The target is phosphoribosylaminoimidazole carboxylase.

Target sequence: MNGKAIVLMGSERDLEFCREIAKCLKLLGVEYAFRVASAHKTPEQVLAILKEFEKDKIVYVTVAGRSNALSAFVDANTSKPVIACPPYSEKYGGADIYSSLRVPSGIGSTVTIEPEGAAIAAAKILALEDKALEKRVKDYQSAKKKELEKADGSVKKLK

Starting binder sequence: SGEWRILLEILEMELAQFTALRDRARDQGDPEGEQMNTADIEETEAGQVLARRLIVEAEAAEARS

The two are predicted to dock like this:
């Protein structure tokens, strides 16, 4: 019944980035789990993970920077939604994002850049069939709007 | 073997991308960028070797059944 986000990283070196995603998922009340598998090195494990969750209500959040074969490979092998959230690399000047965008025909993974954005995107998809989660998404959005209203009130008093 | 063939296609697109980035880094006089993209090329090529092996194994198993 309750949907779940699987945060699948290509290497455990991205664990801290994944924790930023999970922080927002937790705030929204979305159940999640961390998994590790590499499309380059352990593609059989990638498919094993997808099989494990095939009967569950799942959104995959895939985390692989630089060479992001993971997102496309996952998307091609599941009917579940896939959201890529590649960590930014200053050394590439952002050009590595194209490995998440330039994928073979028929692959429908979507891309978010910010960890919070990945969490909200996953939550919105799961909320299509979960009214309580939809309300939590709306409350999150209201809180952001109130933060801006408070900031405007403070700044306009400055000289 | 379809899953491994799509993996190979994905890796081919990645290889083309990192080759272009490496060549651009070389043209711009950026040896660190050239080295980084060369490492990504090598990782992608290793992934292609694995994917091709998985294809051969899967098709051999299908032929025996």
């Amino acid at each position: 019944m309750n949907g779940k986000a699987i945060v699948l990283m290509g290497s455990e070196r991205d664990l801290e980035f994944c924790r930023e995603i999970a922080k927002c998922l937790k705030l929204l009340g979305v159940e999640y789990a961390f998994r590790v598998a590499s499309a380059h090195k352990t593609p059989e494990q990638v498919l094993a993970i997808l099989k494990e969750f095939e009967k569950d209500k799942i959104v995959y959040v895939t985390v692989a920077g630089r060479s992001n074969a993971l997102s496309a490979f996952v998307d091609a092998n599941t009917s579940k939604p896939v959201i890529a959230c590649p960590p930014y690399s200053e050394k590439y000047g952002g050009a590595d994002i194209y490995s998440s965008l330039r994928v073979p025909s028929g692959i429908g993974s979507t891309v978010t850049i910010e960890p919070e954005g990945a969490a909200i995107a996953a939550a919105k998809i799961l909320a299509l069939e979960d009214k309580a989660l939809e309300k939590r998404v709306k409350d999150y959005q209201s809180a952001k709007k109130k933060e801006l209203e408070k900031a405007d009130g403070s700044v306009k008093k400055l000289k | 073997s379809g899953e491994w063939r799509i993996l190979l296609e994905i890796l081919e697109m990645e290889l083309a991308q990192f080759t272009a980035l490496r060549d651009r880094a070389r043209d711009q006089g950026d040896p660190e960028g050239e080295q980084m993209n060369t490492a990504d090329i090598e990782e992608t090529e290793a992934g292609q070797v694995l994917a091709r092996r998985l294809i051969v194994e899967a098709e051999a198993a299908e032929a025996r059944s």

All structures, and the effect of every mutation, are computed predictions rather than measurements.

With L7I/R24Q/E32I, affinity for the target is expected to fall far below that of the starting design. In helix 1, binder L7 rests against target P43 and F73, whereas I7 keeps F73 but trades P43 for A39. In helix 2, E32I removes a salt bridge to target K91, and binder position 24 has no lasting contact in either form. Binder F18 also loses target Y92. Both the altered side-chain branching and the lost charge could contribute.

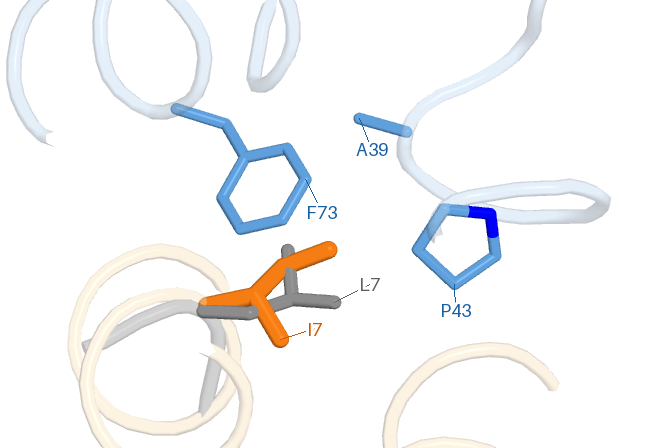
L7I is shown near target A39, P43 and F73, with the old side chain gray, the new one orange and the target's residues blue. In every panel, a dashed line is a polar contact in that particular model; the text counts only contacts that most of the models share.

In this binder, E9M/I10W/F18Q/L54H sharply reduces predicted binding. The mutant has no reliable placement, so only the old contacts offer clues. Binder I10 sits in a nonpolar pocket formed by target A69, A72, F73, P104 and I107, where tryptophan may be too large. The other mutations replace the side chains that meet target P104 (binder E9), R66, S67 and Y92 (binder F18), and E44 (binder L54).

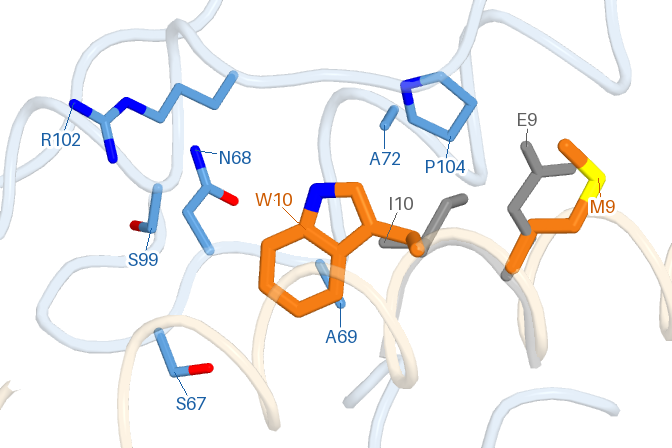
I10W and E9M are shown with target residues including A69, A72, R102 and P104.

With E3Q/I10Y/E32A, the binder is predicted to hold the target less firmly. Binder Y10 hydrogen-bonds to the backbone of target N68, A69 and S99, but gives up F73 and I107. Meanwhile, binder E14 loses its hydrogen bonds to target H40 and the N68 and A69 backbone, so the new bonds seem largely to displace old ones. Binder Q3 still touches target L47, while A32 cannot pair with target K91.

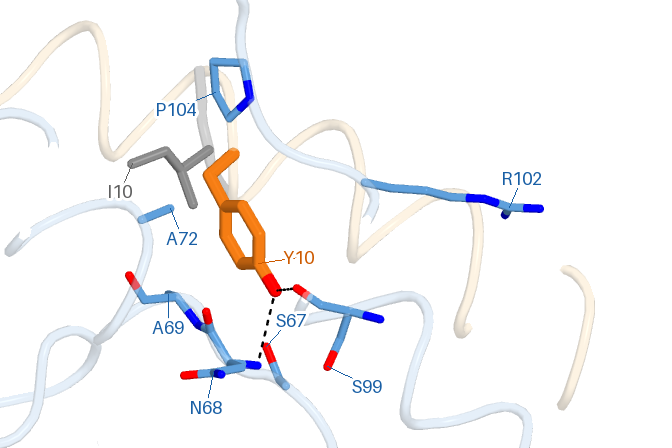
I10Y is shown with target residues including N68, A69, A72, S99 and P104.

In the case of E9K/I10E/L11Q/E43K, affinity is expected to decrease. Binder E10 loses target F73 and I107, and a carboxylate is probably costly in such nonpolar surroundings. Binder K43 stays against target H40 but loses the salt bridge to R66, while binder K9 keeps target P104. New hydrogen bonds, from binder Q11 to target H40 and binder N37 to target R66, apparently fail to compensate.

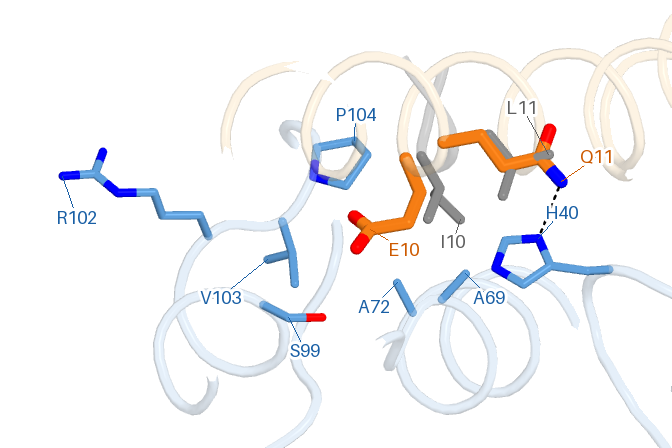
I10E and L11Q are shown with target residues including H40, A69, A72 and P104.

In this binder, E3A/I10Y/E14Q/E32P greatly weakens predicted binding. No dependable bound structure emerges. The mutations alter both the pocket residue I10 and binder E14, which hydrogen-bonds to target H40, S67, N68 and A69. Proline at binder position 32 removes the charge that pairs with target K91 and may also distort helix 2, but these effects cannot be separated.

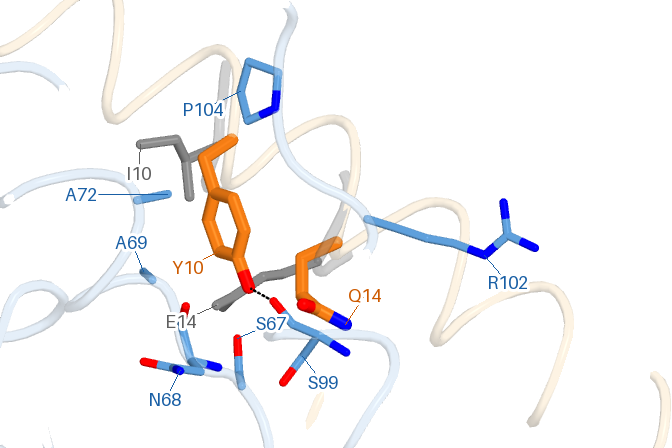
I10Y and E14Q are shown with target residues including S67, N68, A69 and A72.

With E3L/L7Q/I10R/M36Y, the binder is modelled to grip the target far less firmly. Its position on the target is again uncertain. Binder L7 and I10 both lie against target F73 in the starting design, and making one polar and the other charged plausibly spoils that hydrophobic patch. The mutations facing target L47 (E3L) and K91 and Y92 (M36Y) may also matter. The starting design remains the running best.

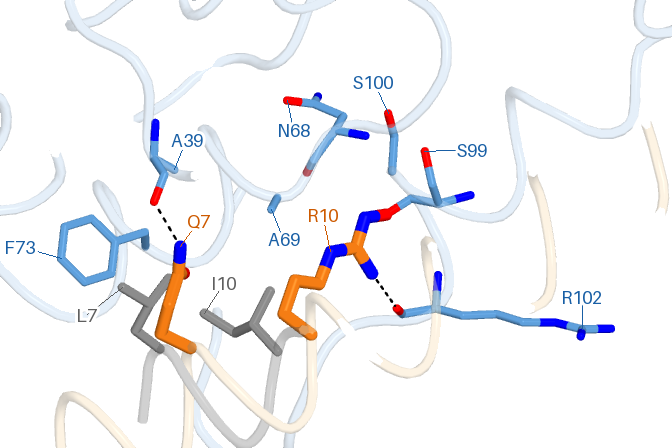
I10R and L7Q are shown with target residues including A39, A69, F73 and S99.

Given Q17L/M36L, affinity is expected to increase, and this mutant becomes the running best. In helix 1, L17 gives up glutamine's hydrogen bond to the target S99 backbone but still lies against Y98 and S99. In helix 2, L36 keeps methionine's contacts with target K91 and Y92. Binder E14 and F18 both gain contact with target S99. Leucine favors helices and may suit the two tyrosine surfaces, though neither mutation is tested alone.

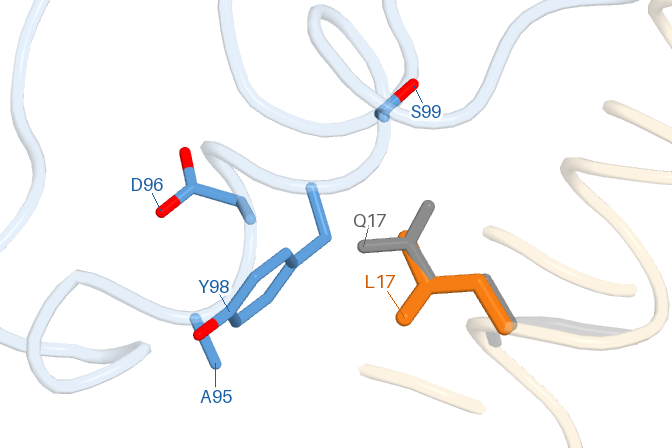
Q17L is shown with target A95, D96, Y98 and S99.

In the new running best, L17S/L21H reduces predicted binding. Binder L17 covers target Y98 and S99, and binder L21 meets target A95, but neither replacement keeps a stable contact. Binder F18 also loses target Y92 and S99, and binder E14 its hydrogen bond to target H40. This stretch of helix 1 seems to need nonpolar side chains long enough to reach the surface.

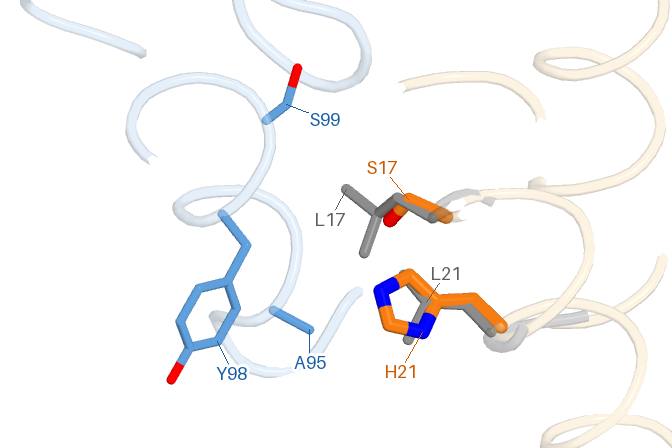
L17S and L21H are shown with target A95, Y98 and S99.

With L11F/M13Y/E14N/E57R, the binder is predicted to hold the target more firmly, and all four mutations are carried forward. Binder F11 settles against target H40 and A69, which leucine only grazes. In helix 2, R57 forms a salt bridge with target E44, replacing a like charge that has no steady partner. Binder Y13 keeps target R102, V103 and P104, while the shorter N14 retains only hydrogen bonds to target S67 and the N68 backbone. The added packing and charge pairing are plausible sources of the gain.

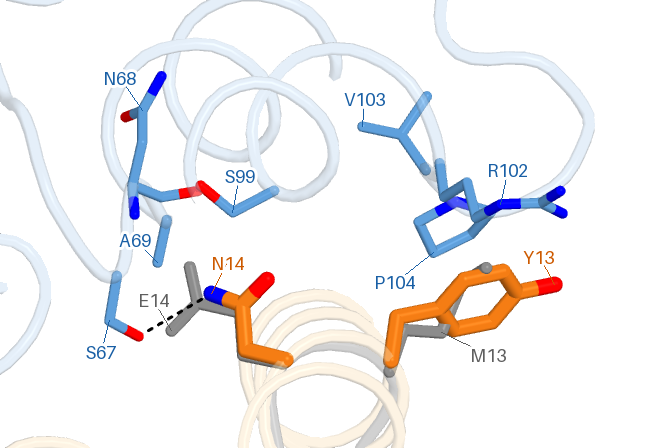
E14N and M13Y are shown with target residues including S67, N68, R102, V103 and P104.

In the case of W4F/Y13M/R24E/Q48M, predicted affinity stays about the same, and the running best stands. Binder F4 keeps target E44 and L47 but lacks tryptophan's reach to P43 and F73. Binder M13 touches the same residues as Y13, and positions 24 and 48 make no lasting contact before or after. The contacts do not explain why the smaller ring is tolerated.

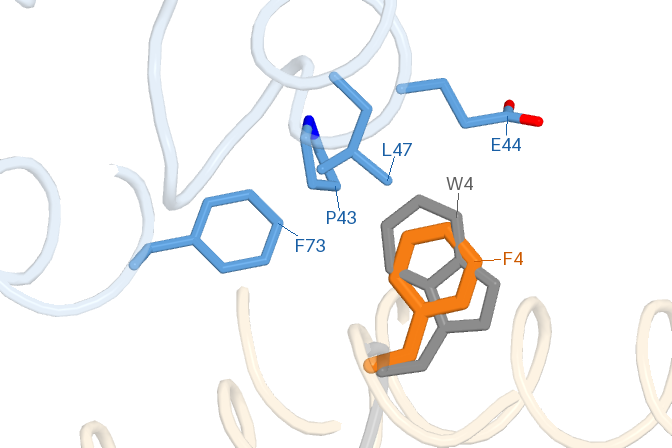
W4F is shown with target P43, E44, L47 and F73.

In this binder, L17Q/D40A/R57E lowers predicted binding. Binder D40, in helix 2, forms a salt bridge with target R66 and a hydrogen bond with Y92, and alanine can do neither. R57E removes the salt bridge to target E44. Binder Q17 regains its bond to the target S99 backbone but packs only against Y98. Losing both charge pairs probably hurts, although the loss of leucine may share the blame.

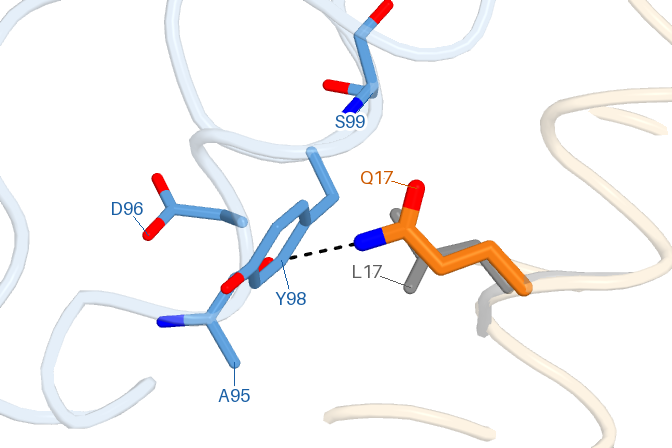
L17Q is shown with target A95, D96, Y98 and S99.

With Y13M/E59D, the binder is expected to hold the target about as firmly, and neither mutation is kept. Binder position 59 has no regular contact with either acid present, which makes this a fairly clean comparison at position 13. Methionine and tyrosine both lie along target R102, V103 and P104, suggesting that this loop does not require an aromatic partner.

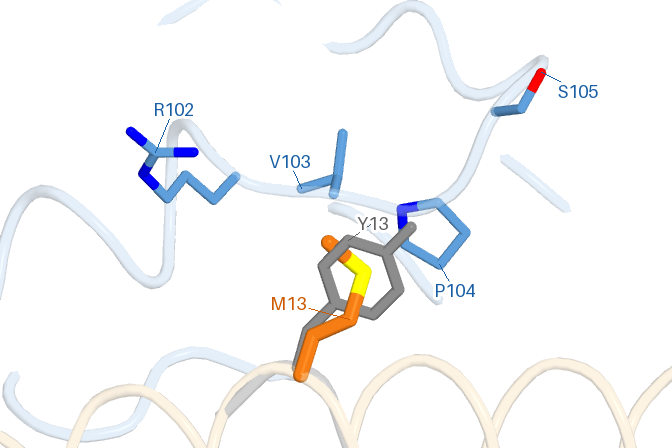
Y13M is shown with target R102, V103, P104 and S105.

Given E3P/I6V/E43K, affinity is predicted to rise, making this mutant the running best. Binder P3 keeps the contact with target L47, while V6 only brushes target A76, which isoleucine packs against. Binder E43 has by now lost its salt bridge to target R66, so lysine breaks no charge pair and still touches target H40. Target S67 gains a hydrogen bond from binder D40 and loses those from binder N14 and T44. Proline is often tolerated at the start of a helix, but the contacts do not clearly explain the gain.

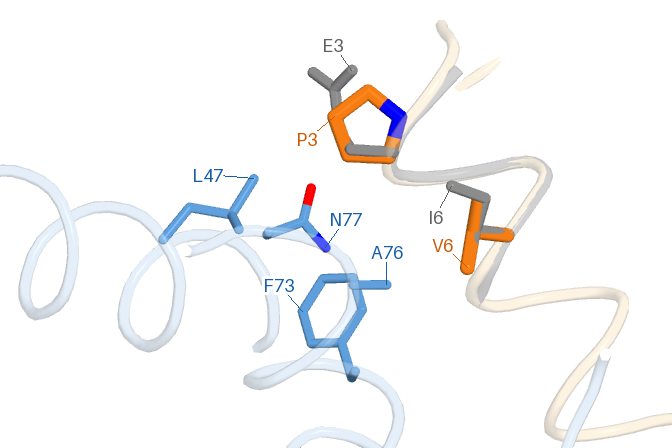
E3P and I6V are shown with target L47, F73, A76 and N77.

In this binder, P3Q/F11Y/F18W/R57H sharply reduces predicted binding. Binder Q3, Y11 and W18 keep their predecessors' neighbors, with added hydrogen bonds from Y11 to the target A39 backbone and from W18 to target S67. However, binder H57 loses the salt bridge to target E44, and binder N14 and D40 lose hydrogen bonds to target N68 and S67, respectively. The larger rings may unsettle the polar contacts around them.

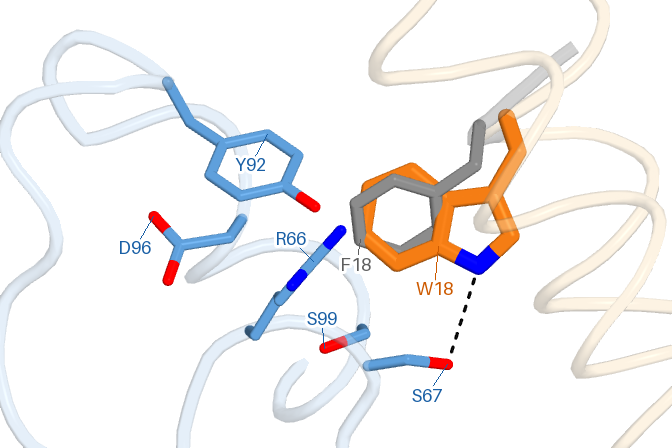
F18W is shown with target R66, S67, Y92, D96 and S99.

With L7I/Y13D/G47K, the binder is modelled to hold the target far more weakly. Its placement is too uncertain to read new contacts. L7I again reshapes the side chain facing target P43 and F73, and Y13D leaves a short acid where a large residue covers target R102 to P104. Binder G47 just skims target H40, so lysine may lack room there. Any of these could contribute.

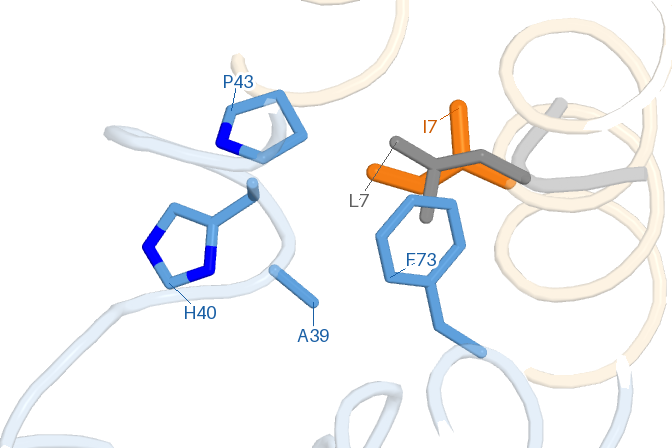
L7I is shown with target A39, H40, P43 and F73.

In the case of L21F/R24K/R57K, affinity is expected to stay roughly level, so the running best is unchanged. Binder F21 meets target A95 just as leucine does, while K24 loses arginine's faint contact with that residue. Binder K57 only grazes target E44. The salt bridge made by R57 may therefore be dispensable, unless another mutation offsets its loss.

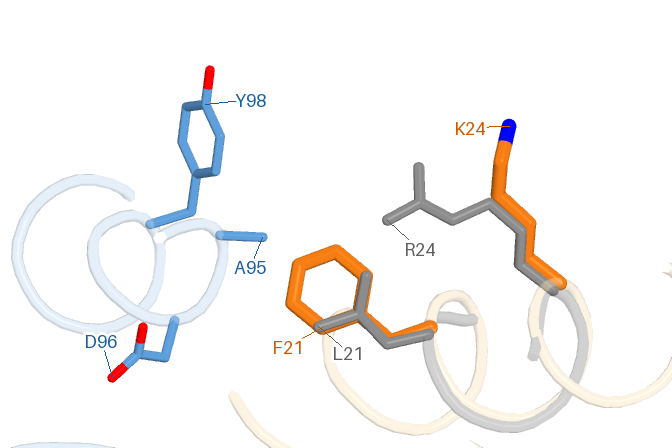
L21F and R24K are shown with target A95, D96 and Y98.

In this binder, L7F/E9D greatly reduces predicted binding. Binder F7 keeps target P43 and F73 and adds A39, and binder D9 still touches target P104. In helix 2, however, D40 and L50 lose their packing against target R66 and K41, respectively. The bulkier ring may shift how the binder sits, though an effect of the shorter acid cannot be excluded.

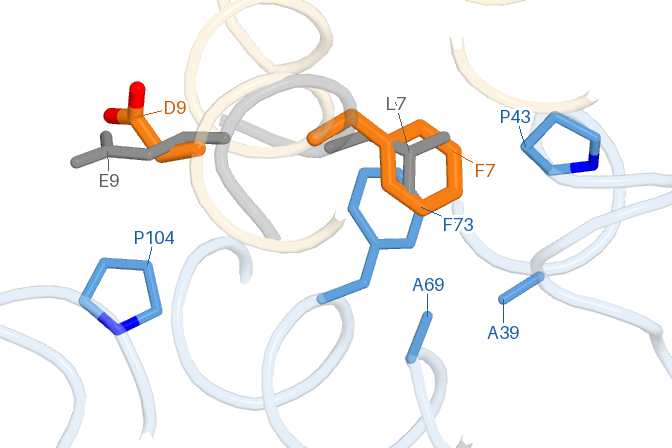
L7F and E9D are shown with target A39, P43, A69, F73 and P104.

The best design overall carries E3P/I6V/L11F/M13Y/E14N/Q17L/M36L/E43K/E57R. It is predicted to bind far better than the starting design, and its interface is modelled with confidence.

Final binder sequence: SGPWRVLLEIFEYNLALFTALRDRARDQGDPEGEQLNTADIEKTEAGQVLARRLIVRAEAAEARS

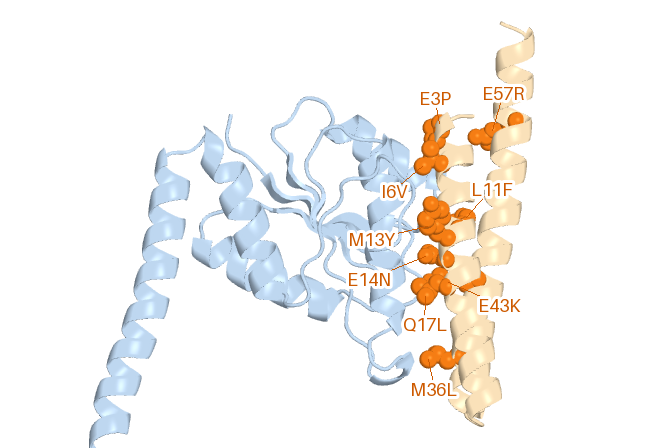
The final complex is shown with the target pale blue, the binder pale orange and the side chains that differ from the start as orange spheres.

The predictions favor a binder whose helix 1 presents a closely fitted, mostly hydrophobic face. At its center, L7 meets target P43 and F73, and I10 fills the pocket between target A69, A72, F73, P104 and I107. Every mutant that alters either is predicted to bind worse, although each also carries other mutations. The favored design places F11 on target H40 and A69, L17 on target Y98 and S99, and F18 beside target R66 and Y92, with N14 bonding to the target N68 backbone. There appears to be latitude for W or F at binder position 4, M or Y at 13, and L or F at 21.

On helix 2, the predictions favor L36 against target K91 and Y92, D40 paired with target R66, and a positive side chain at position 57 near target E44. They argue against polar, charged or bulkier residues at binder positions 7 and 10, isoleucine at 7, short polar residues at 13 and 17, and extra hydrogen bonds that come at the cost of existing contacts.